Scientist: The target is a Phytoplasma protein from the NTP pyrophosphohydrolases, including oxidative damage repair enzymes.

Target sequence: MCCYIKKIRKKIGKDPLFSPGASIIVYEKNKYLLQLRKDFNIWGLHGGSMELGETGQEVAIRELKEETGLDTLKIHIFKTYSGKEFKIIYPNGDIVYPIVMAFIVTKTQGQITKLNKEVLELKWFHEKDLPIENMMTIDKIFLKDFLKDKNKILNN

Starting minibinder: MELILKKDGTLILKLDDGEIKDVTNVAKDFIRKILLESQGLDAENSKIKIKGQKLDDDGNVKGLAEFTSPDGETFDVFFEFPVSDLLN

The predicted pose of the binder on its target:
């Protein structure tokens, strides 16, 4: 969790919080890079909370580097996700409403290096093997939307 | 001991002596209790799908579930409780 969100939570207590951030589909050579989260044993997309002063693209590039070790060479804005279906309730009762700028990364550079303790595994998936139905709701919806529209997005 | 989430959403606790327990409904009841206590949500007629879980070295079950209200609204709930709460 980023320093900014921790600071704001101390000030507002249990009140619901908006959390801006980025989520990233890495789609390269007809495969998807996913990460296995340590805390819940679920596969998911890359991403995280925006720090003060960052653009959405900057947080996406930074989070991908931190989580995978990869540098971003091609990145495209896809859409923004927000609203009640993306609400998250944490074990302590905290409520978060994410505002997620969703990006597609189609070209990376470097070698995968697992630098983040919260990631158990990084793996390239073929489309037919994507574990979509057991992902966080935002990851599921983002992947489904991309799979529906990818030919339109990638042709230009 | 070992905690296994099957593809159909069934949560199985395998004890050190080899006994196997279906703890799906007990786990869902704890999630409903969290929702009632923290949010005032009466989740009795709602669907809960456990999407992932981990039993850590400290004996805590951590996980992710999807809540679906009777009118079809969904959202994610992270949960955490001691594995002892799954045992009678």
């Amino acid at each position: 969790m980023c320093c900014y969100i921790k600071k704001i939570r101390k000030k507002i207590g249990k009140d619901p919080l908006f959390s801006p951030g980025a989520s990233i589909i890495v789609y390269e050579k007809n495969k998807y890079l996913l990460q296995l989260r340590k805390d819940f044993n679920i596969w998911g997309l890359h991403g995280g909370s925006m720090e003060l002063g960052e653009t959405g693209q900057e947080v996406a590039i930074r989070e991908l580097k931190e989580e995978t070790g990869l540098d971003t060479l091609k990145i495209h804005i896809f859409k923004t996700y927000s609203g009640k279906e993306f609400k998250i309730i944490y074990p302590n009762g905290d409520i978060v409403y994410p505002i997620v700028m969703a990006f597609i990364v189609t070209k990376t550079q470097g070698q995968i290096t697992k630098l983040n303790k919260e990631v158990l595994e990084l793996k390239w998936f073929h489309e037919k093997d994507l574990p979509i139905e057991n992902m966080m709701t935002i990851d599921k919806i983002f992947l489904k939307d991309f799979l529906k529209d990818k030919n339109k997005i990638l042709n230009n | 001991m070992e905690l296994i989430l099957k593809k159909d959403g069934t949560l199985i606790l395998k004890l050190d002596d080899g006994e196997i327990k279906d703890v799906t409904n007990v786990a869902k009841d704890f999630i409903r209790k969290i929702l009632l206590e923290s949010q005032g949500l009466d989740a009795e007629n709602s669907k809960i799908k456990i999407k992932g879980q981990k039993l850590d070295d400290d004996g805590n079950v951590k996980g992710l579930a999807e809540f679906t209200s009777p009118d079809g609204e969904t959202f994610d709930v992270f949960f955490e409780f001691p594995v002892s709460d799954l045992l009678n």

Colleague: Every structure and outcome here is computed rather than measured, with each effect drawn from comparing predicted interfaces.

Scientist: The first mutant has E73R and V77A. Binder Glu73 grazes target Lys84, and Val77, on the same strand, rests against target Ile89. Should it bind worse than our template, the starting design?

Colleague: Yes, it is predicted to bind far worse. Arg73 still only grazes Lys84, Ala77 hardly reaches Ile89, and hydrogen bonds to target Asn41 and Lys87 disappear. Lost hydrophobic cover may loosen the strand pairing, though either substitution could be responsible.

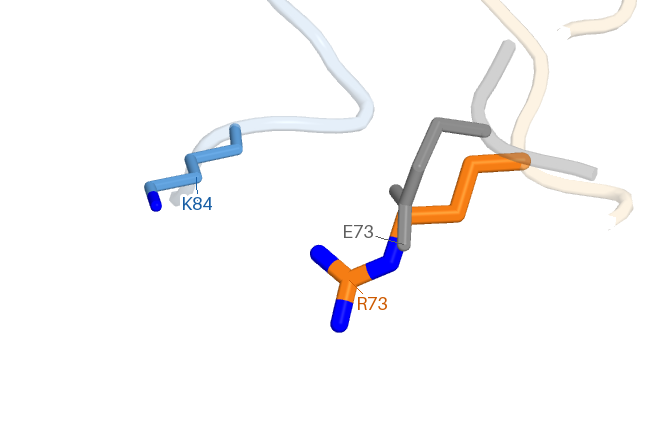
E73R beside target Lys84, with the old side chain gray, the new one orange and the target's residues blue. Dashes in these pictures mark polar contacts in a single prediction; the discussion ignores those that don't recur across predictions.

Scientist: Binder Ile34, in the helix, lightly brushes target Pro91, while the strand residue Glu80 lies against that proline. Are I34V and E80H tolerated together without loss of affinity?

Colleague: No, predicted affinity drops. His80 keeps the proline contact, but Val34 has no steady partner. Shortening residue 34 may leave a gap, although the histidine could also contribute.

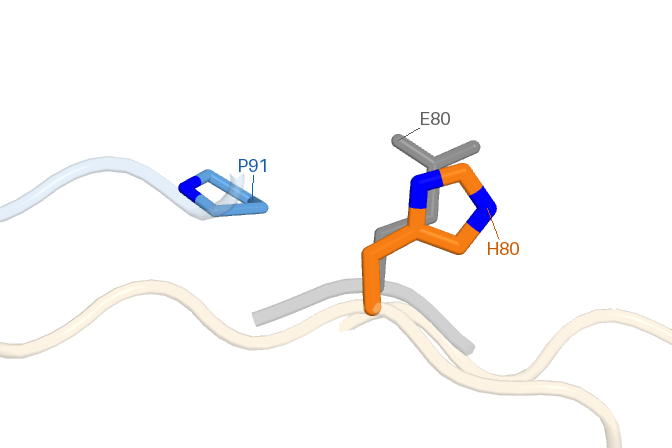
E80H beside target Pro91.

Scientist: Is E80M alone, replacing that glutamate against target Pro91, something I'd regret ordering?

Colleague: Not really; predicted binding is about the same, so the template stays. Methionine lies against the proline too, suggesting that this contact needs no negative charge.

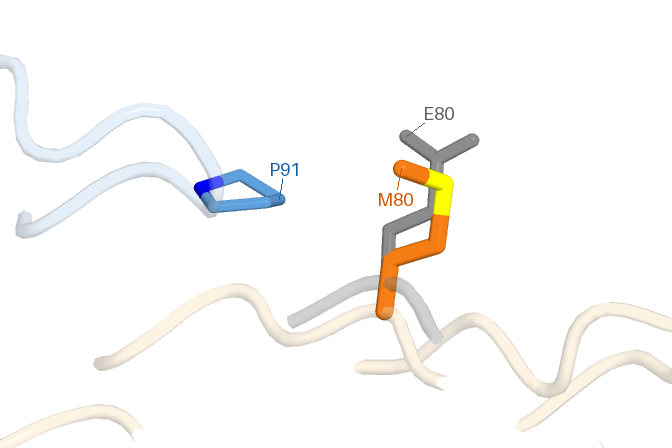
E80M beside target Pro91.

Scientist: F75D replaces a binder strand phenylalanine that leans on target Lys87 and Ile89. Would one anticipate weaker binding than the template's?

Colleague: Yes, weaker binding is expected. Asp75 forms a salt bridge with Lys87 but leaves Ile89, and binder Gln39 loses its hydrogen bond to the backbone of target Gly93. The charge pair apparently cannot repay the lost nonpolar contact.

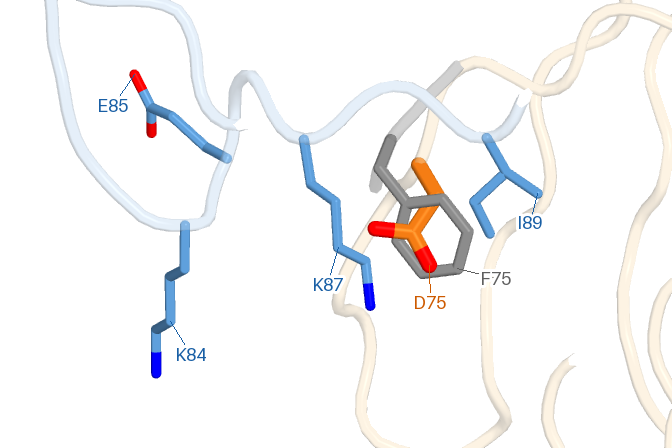
F75D with target Lys84, Glu85, Lys87 and Ile89.

Scientist: Binder Phe75 covers target Lys87 and Ile89, while Phe79, further along the strand, skims target Pro91. If F75W and F79Y went in, would the complex be more or less stable?

Colleague: Less stable, by prediction. Both new rings keep the old contacts, so these don't explain the decline. Staying aromatic is apparently not enough for this pair.

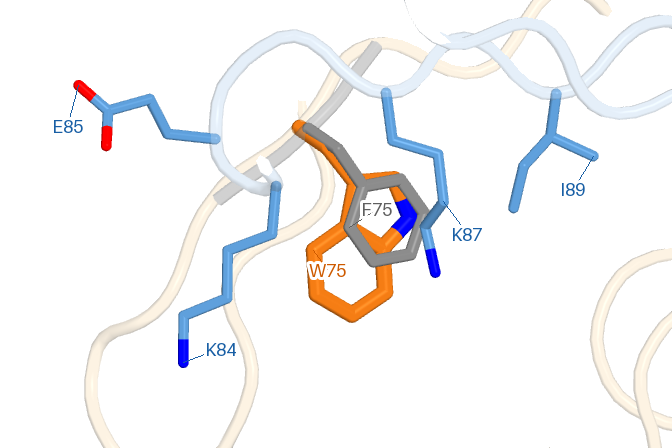
F75W with target Lys84, Glu85, Lys87 and Ile89.

Scientist: Binder Gly63 sits in a strand, just within reach of target Phe40. How would G63Y change engagement with the target?

Colleague: It greatly weakens modelled engagement. Tyr63 scarcely meets Phe40, and although binder Leu64 now contacts that ring, hydrogen bonds to the target backbone at Lys38 and Gly93 vanish. The added bulk probably shifts how the binder sits.

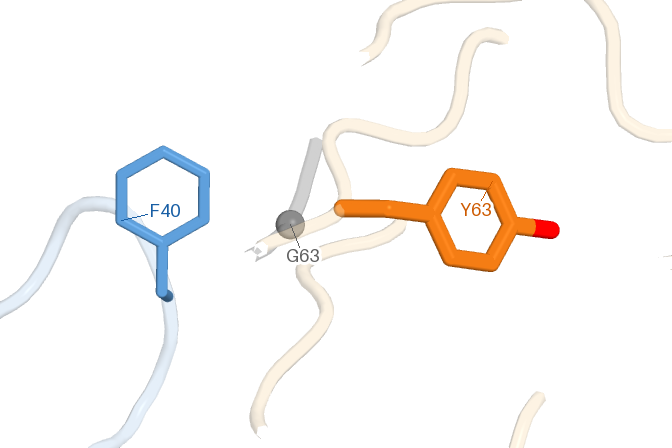
G63Y beside target Phe40.

Scientist: Take T74D with F79L. Binder strand residue Thr74 brushes target Lys84 and Glu85, and Phe79 brushes target Pro91. In deciding what to keep, should we expect worse binding than the template's?

Colleague: Yes, far worse is predicted. Asp74 faintly contacts Glu85, Leu79 still skims Pro91, and the bonds to target Lys38 and Gly93 are lost again. Repulsion between Asp74 and Glu85 is plausible, as is poorer support from the smaller residue 79.

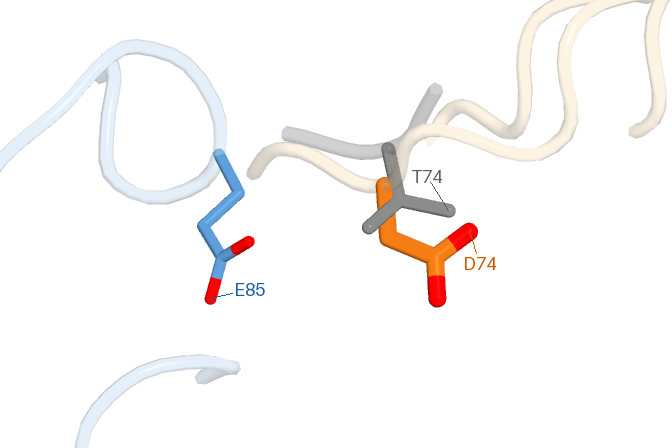
T74D beside target Glu85.

Scientist: Binder Gly52, another strand glycine, makes marginal contact with target Phe40 and Ile42. Is G52S tolerated without loss of affinity?

Colleague: Yes, and predicted affinity even improves, so this mutant becomes the template. Ser52 hydrogen-bonds to the Phe40 backbone and nestles against Ile42. Binder Gln53 gives up its own bond to Phe40, but Lys49 gains a salt bridge to target Glu133, and Lys54 meets target Asn41. A small polar side chain seems to fit where target backbone is available for bonding.

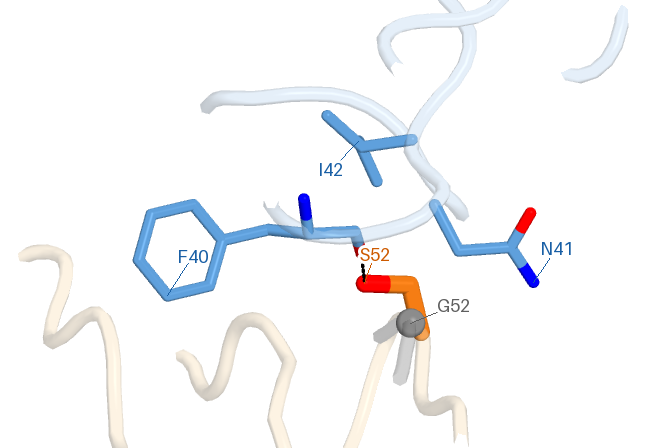
G52S with target Phe40, Asn41 and Ile42.

Scientist: In this template, binder Ile34 has no steady target contact, while Glu66, on a strand, hydrogen-bonds to target Thr137 and forms a salt bridge with target Lys140. Would I regret ordering I34L with E66L?

Colleague: No, predicted binding improves, and both join Ser52 in the template. Leu34 settles against target Pro91, and binder Phe78 now reaches target Ile42. Leu66 only grazes Thr137, with both polar links gone. Better hydrophobic fit may outweigh those links, but neither substitution can be credited separately.

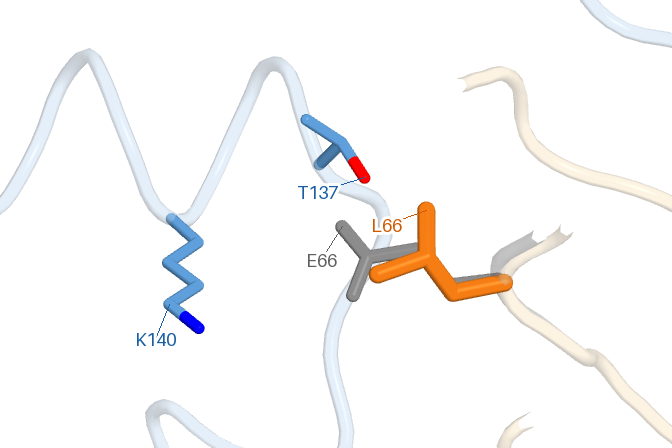
E66L with target Thr137 and Lys140.

Scientist: Binder Gln39, in the helix, lies against target Ile89 and Ile95 and bonds to the Gly93 backbone. Binder Phe81, on a strand, has no steady target contact. Would one anticipate weaker binding from Q39E with F81Y?

Colleague: Yes, weaker binding is expected. Glu39 keeps both isoleucine contacts but loses the hydrogen bond, and binder Leu35 slips off Ile89. Glutamate lacks the amide that can donate to a backbone carbonyl, which is a likely cause. Tyr81 stays clear of the target, though it could act indirectly.

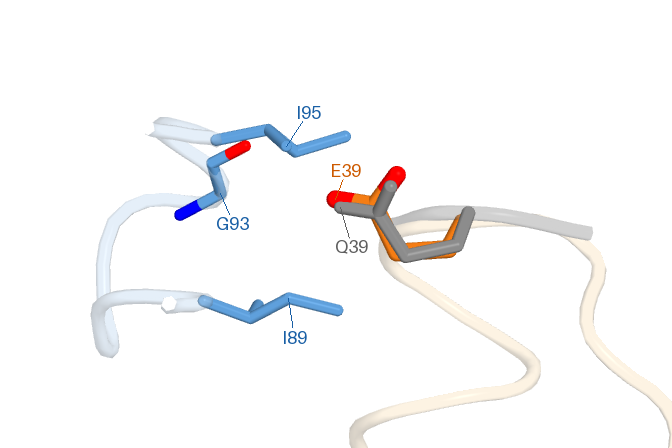
Q39E with target Ile89, Gly93 and Ile95.

Scientist: Binder Asp42 is in a loop with no lasting target contact, and Glu80 rests on target Pro91. With D42N and E80M, would the complex be more or less stable?

Colleague: About equally stable in the prediction, so neither is adopted. Asn42 remains unengaged and Met80 keeps the proline contact. Removing these two charges appears to matter little.

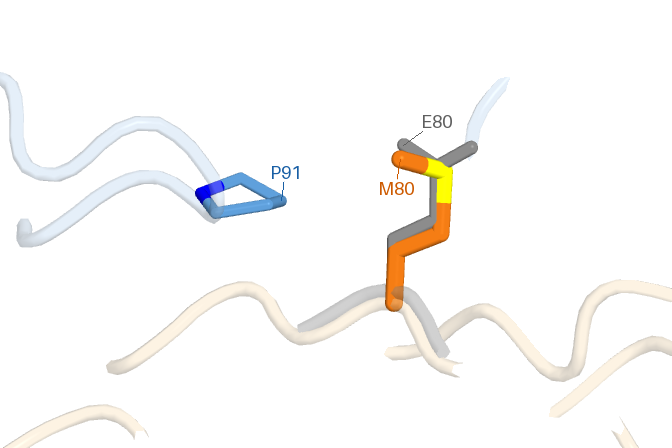
E80M next to target Pro91.

Scientist: How would T74S with E80M change engagement? Binder Thr74 skirts target Lys84 and Glu85, and Glu80 is still against target Pro91.

Colleague: Computed engagement is essentially unchanged, and the template stands. Both replacements keep their predecessors' contacts, though binder Leu35 leaves target Ile89. Serine preserves a small, neutral hydroxyl side chain, which may be all this edge needs.

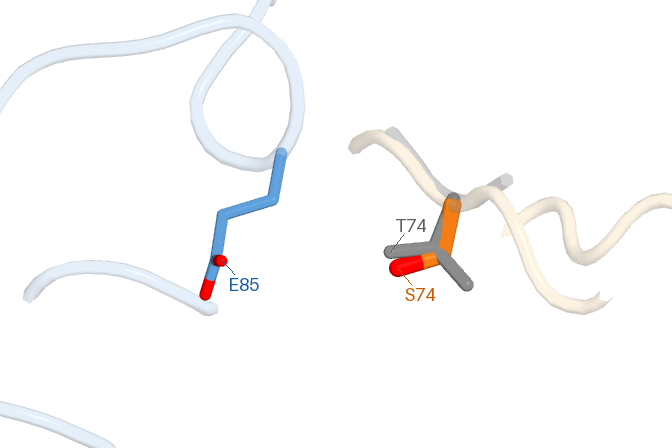
T74S beside target Glu85.

Scientist: G63W puts tryptophan at the binder glycine bordering target Phe40. Should this mutant bind worse than the template?

Colleague: Yes, predicted binding is much worse. Trp63 hardly engages Phe40, hydrogen bonds to target Lys38 and Asn41 go, and binder Leu35 loses target Ile89. As with tyrosine, a large ring probably disturbs the neighboring strands without earning useful contact.

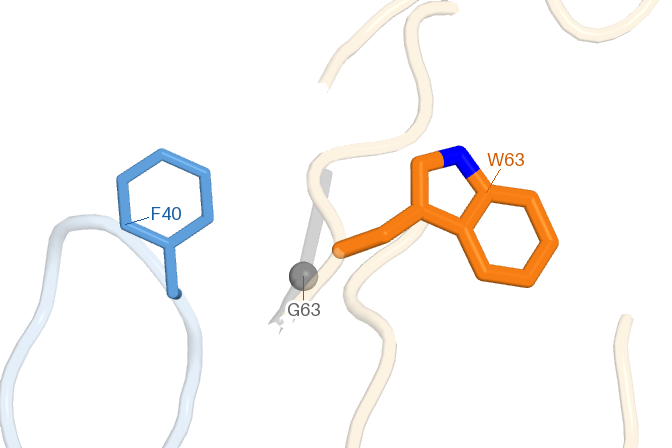
G63W beside target Phe40.

Scientist: Binder strand residue Lys54 bonds to the backbone of target Lys38 and touches Asn41. Binder Phe78 sits among target Phe40, Ile42, Ile88, Tyr90, Pro91 and Met136, pairing its backbone with Ile89. Are K54G and F78Y tolerated?

Colleague: Yes, with predicted affinity about unchanged, so the template is kept. Gly54 loses the Lys38 bond and only brushes Asn41. Tyr78 retains the pairing and most neighbors, except Ile42 and Met136. Binder Ser52 and Asp76 pick up those two, which may compensate, although Ser52 loses its bond to Phe40.

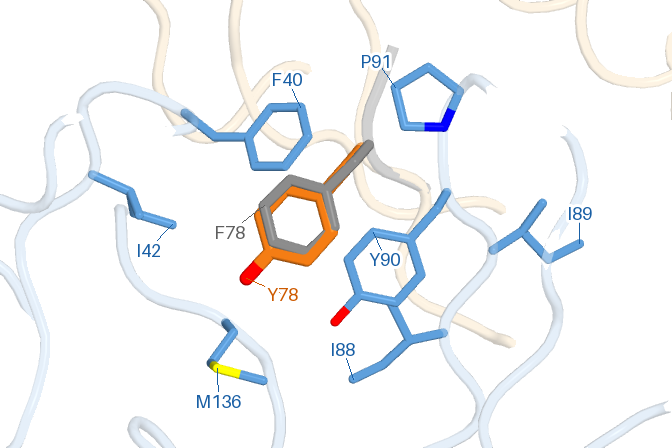
F78Y with target Phe40, Ile42, Ile88, Ile89, Tyr90, Pro91 and Met136.

Scientist: Binder Ser38, in the helix, just reaches target Gly93, and Lys54 holds target Lys38 and Asn41. Is S38Y with K54W an order I'd regret?

Colleague: Probably; predicted binding gets far worse. Tyr38 presses against target Asn92 and Gly93, and Trp54 against Asn41, yet hydrogen bonds to target Lys38, Phe40, Asn41 and Gly93 all disappear. One or both rings may prop the surfaces apart. Losing the lysine seems an insufficient explanation, since the mutant carrying Gly54 holds up.

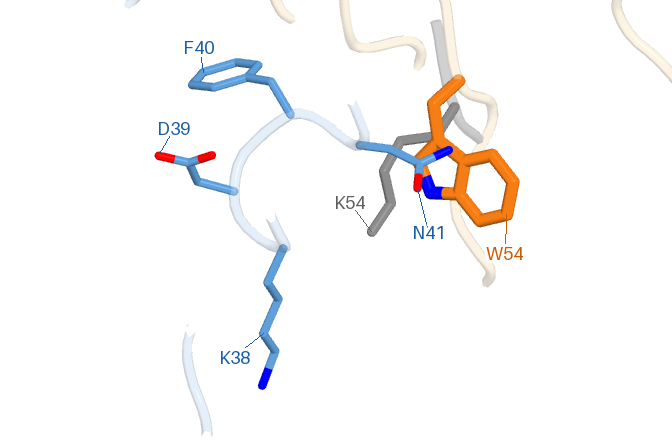
K54W with target Lys38, Asp39, Phe40 and Asn41.

Scientist: Binder Ser52 bonds to the backbone of target Phe40, and Lys62, one strand over, leans on that residue. Would one anticipate weaker binding with S52N and K62R?

Colleague: No, comparable binding is expected, and the template stays. Asn52 bonds to the backbone of target Asn41 and contacts Ile42, while Arg62 remains on Phe40. This may offset what binder Lys49, Gln53 and Lys54 lose: the salt bridge to target Glu133 and the bonds to Asn41 and Lys38.

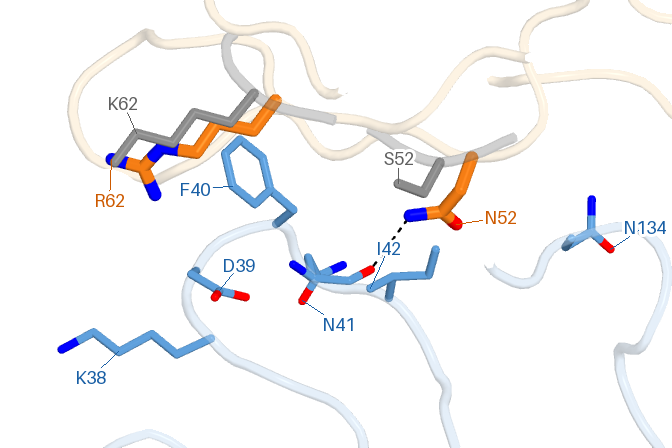
S52N and K62R with target Lys38, Asp39, Phe40, Asn41, Ile42 and Asn134.

Scientist: Binder Asp76 pairs its backbone with target Lys87 and Ile89, and hydrogen-bonds to both the backbone and side chain of target Thr137. If D76V went in, would the complex be more or less stable?

Colleague: Much less stable, as modelled. Val76 preserves the strand pairing but loses every Thr137 contact. Binder Lys51 also lets go of target Asn134 and Met135, turning to Glu133, and Leu34 leaves target Pro91. The carboxylate likely anchors this region through hydrogen bonds that a valine side chain cannot accept.

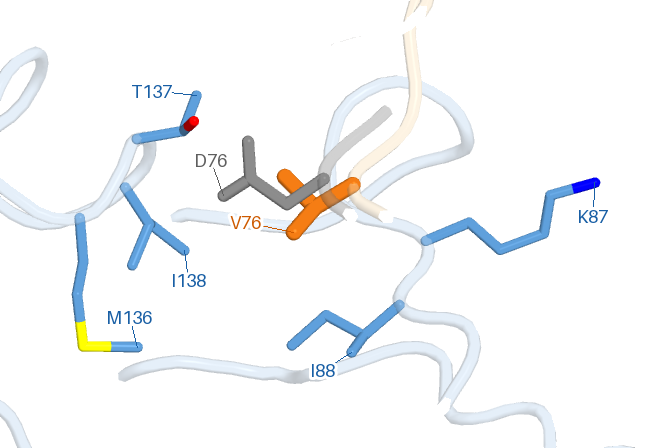
D76V with target Lys87, Ile88, Met136, Thr137 and Ile138.

Scientist: Which design comes out best overall?

Colleague: The template carrying I34L, G52S and E66L. It is predicted to bind far better than the start, and its interface is modelled with confidence.

Final sequence: MELILKKDGTLILKLDDGEIKDVTNVAKDFIRKLLLESQGLDAENSKIKIKSQKLDDDGNVKGLALFTSPDGETFDVFFEFPVSDLLN

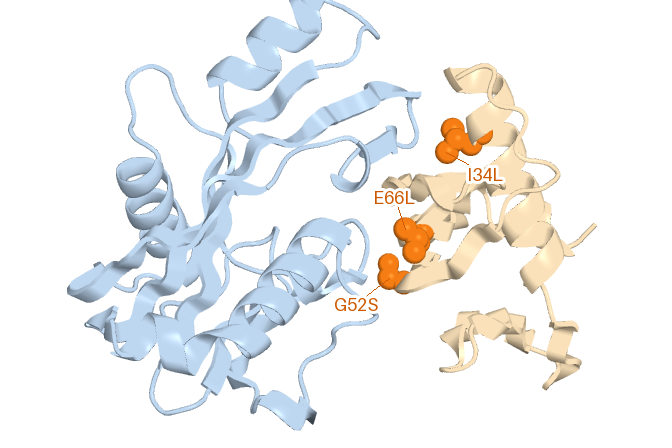
The whole final complex, with the target pale blue, the binder pale orange and side chains that differ from the start as orange spheres.

Scientist: So what does this target want from a binder?

Colleague: The predictions favor a binder strand paired with the target backbone at Lys87 and Ile89. Along it, Phe75 covers those two residues, Asp76 grips target Thr137, and an aromatic ring at 78 fills the hydrophobic patch around target Phe40, Ile88 and Tyr90. Position 80 accepts glutamate or methionine.

Around that strand, they favor a small hydrogen-bonding side chain at binder position 52, the only substitution that helps when tried alone, and an amide at 39 for target Gly93. Binder Lys51 bonds to the target around Met135. Leucines at 34 and 66 are favored as a pair, with Leu34 against target Pro91.

They argue against large rings at binder position 63, aspartate at 75 and valine at 76. With less certainty, because the substitutions come in pairs, they also disfavor shrinking Val77, placing acids at 39 or 74, and adding bulk at 38 and 54. A new salt bridge or ring contact tends to be a poor trade when it costs hydrogen bonds to the target's backbone.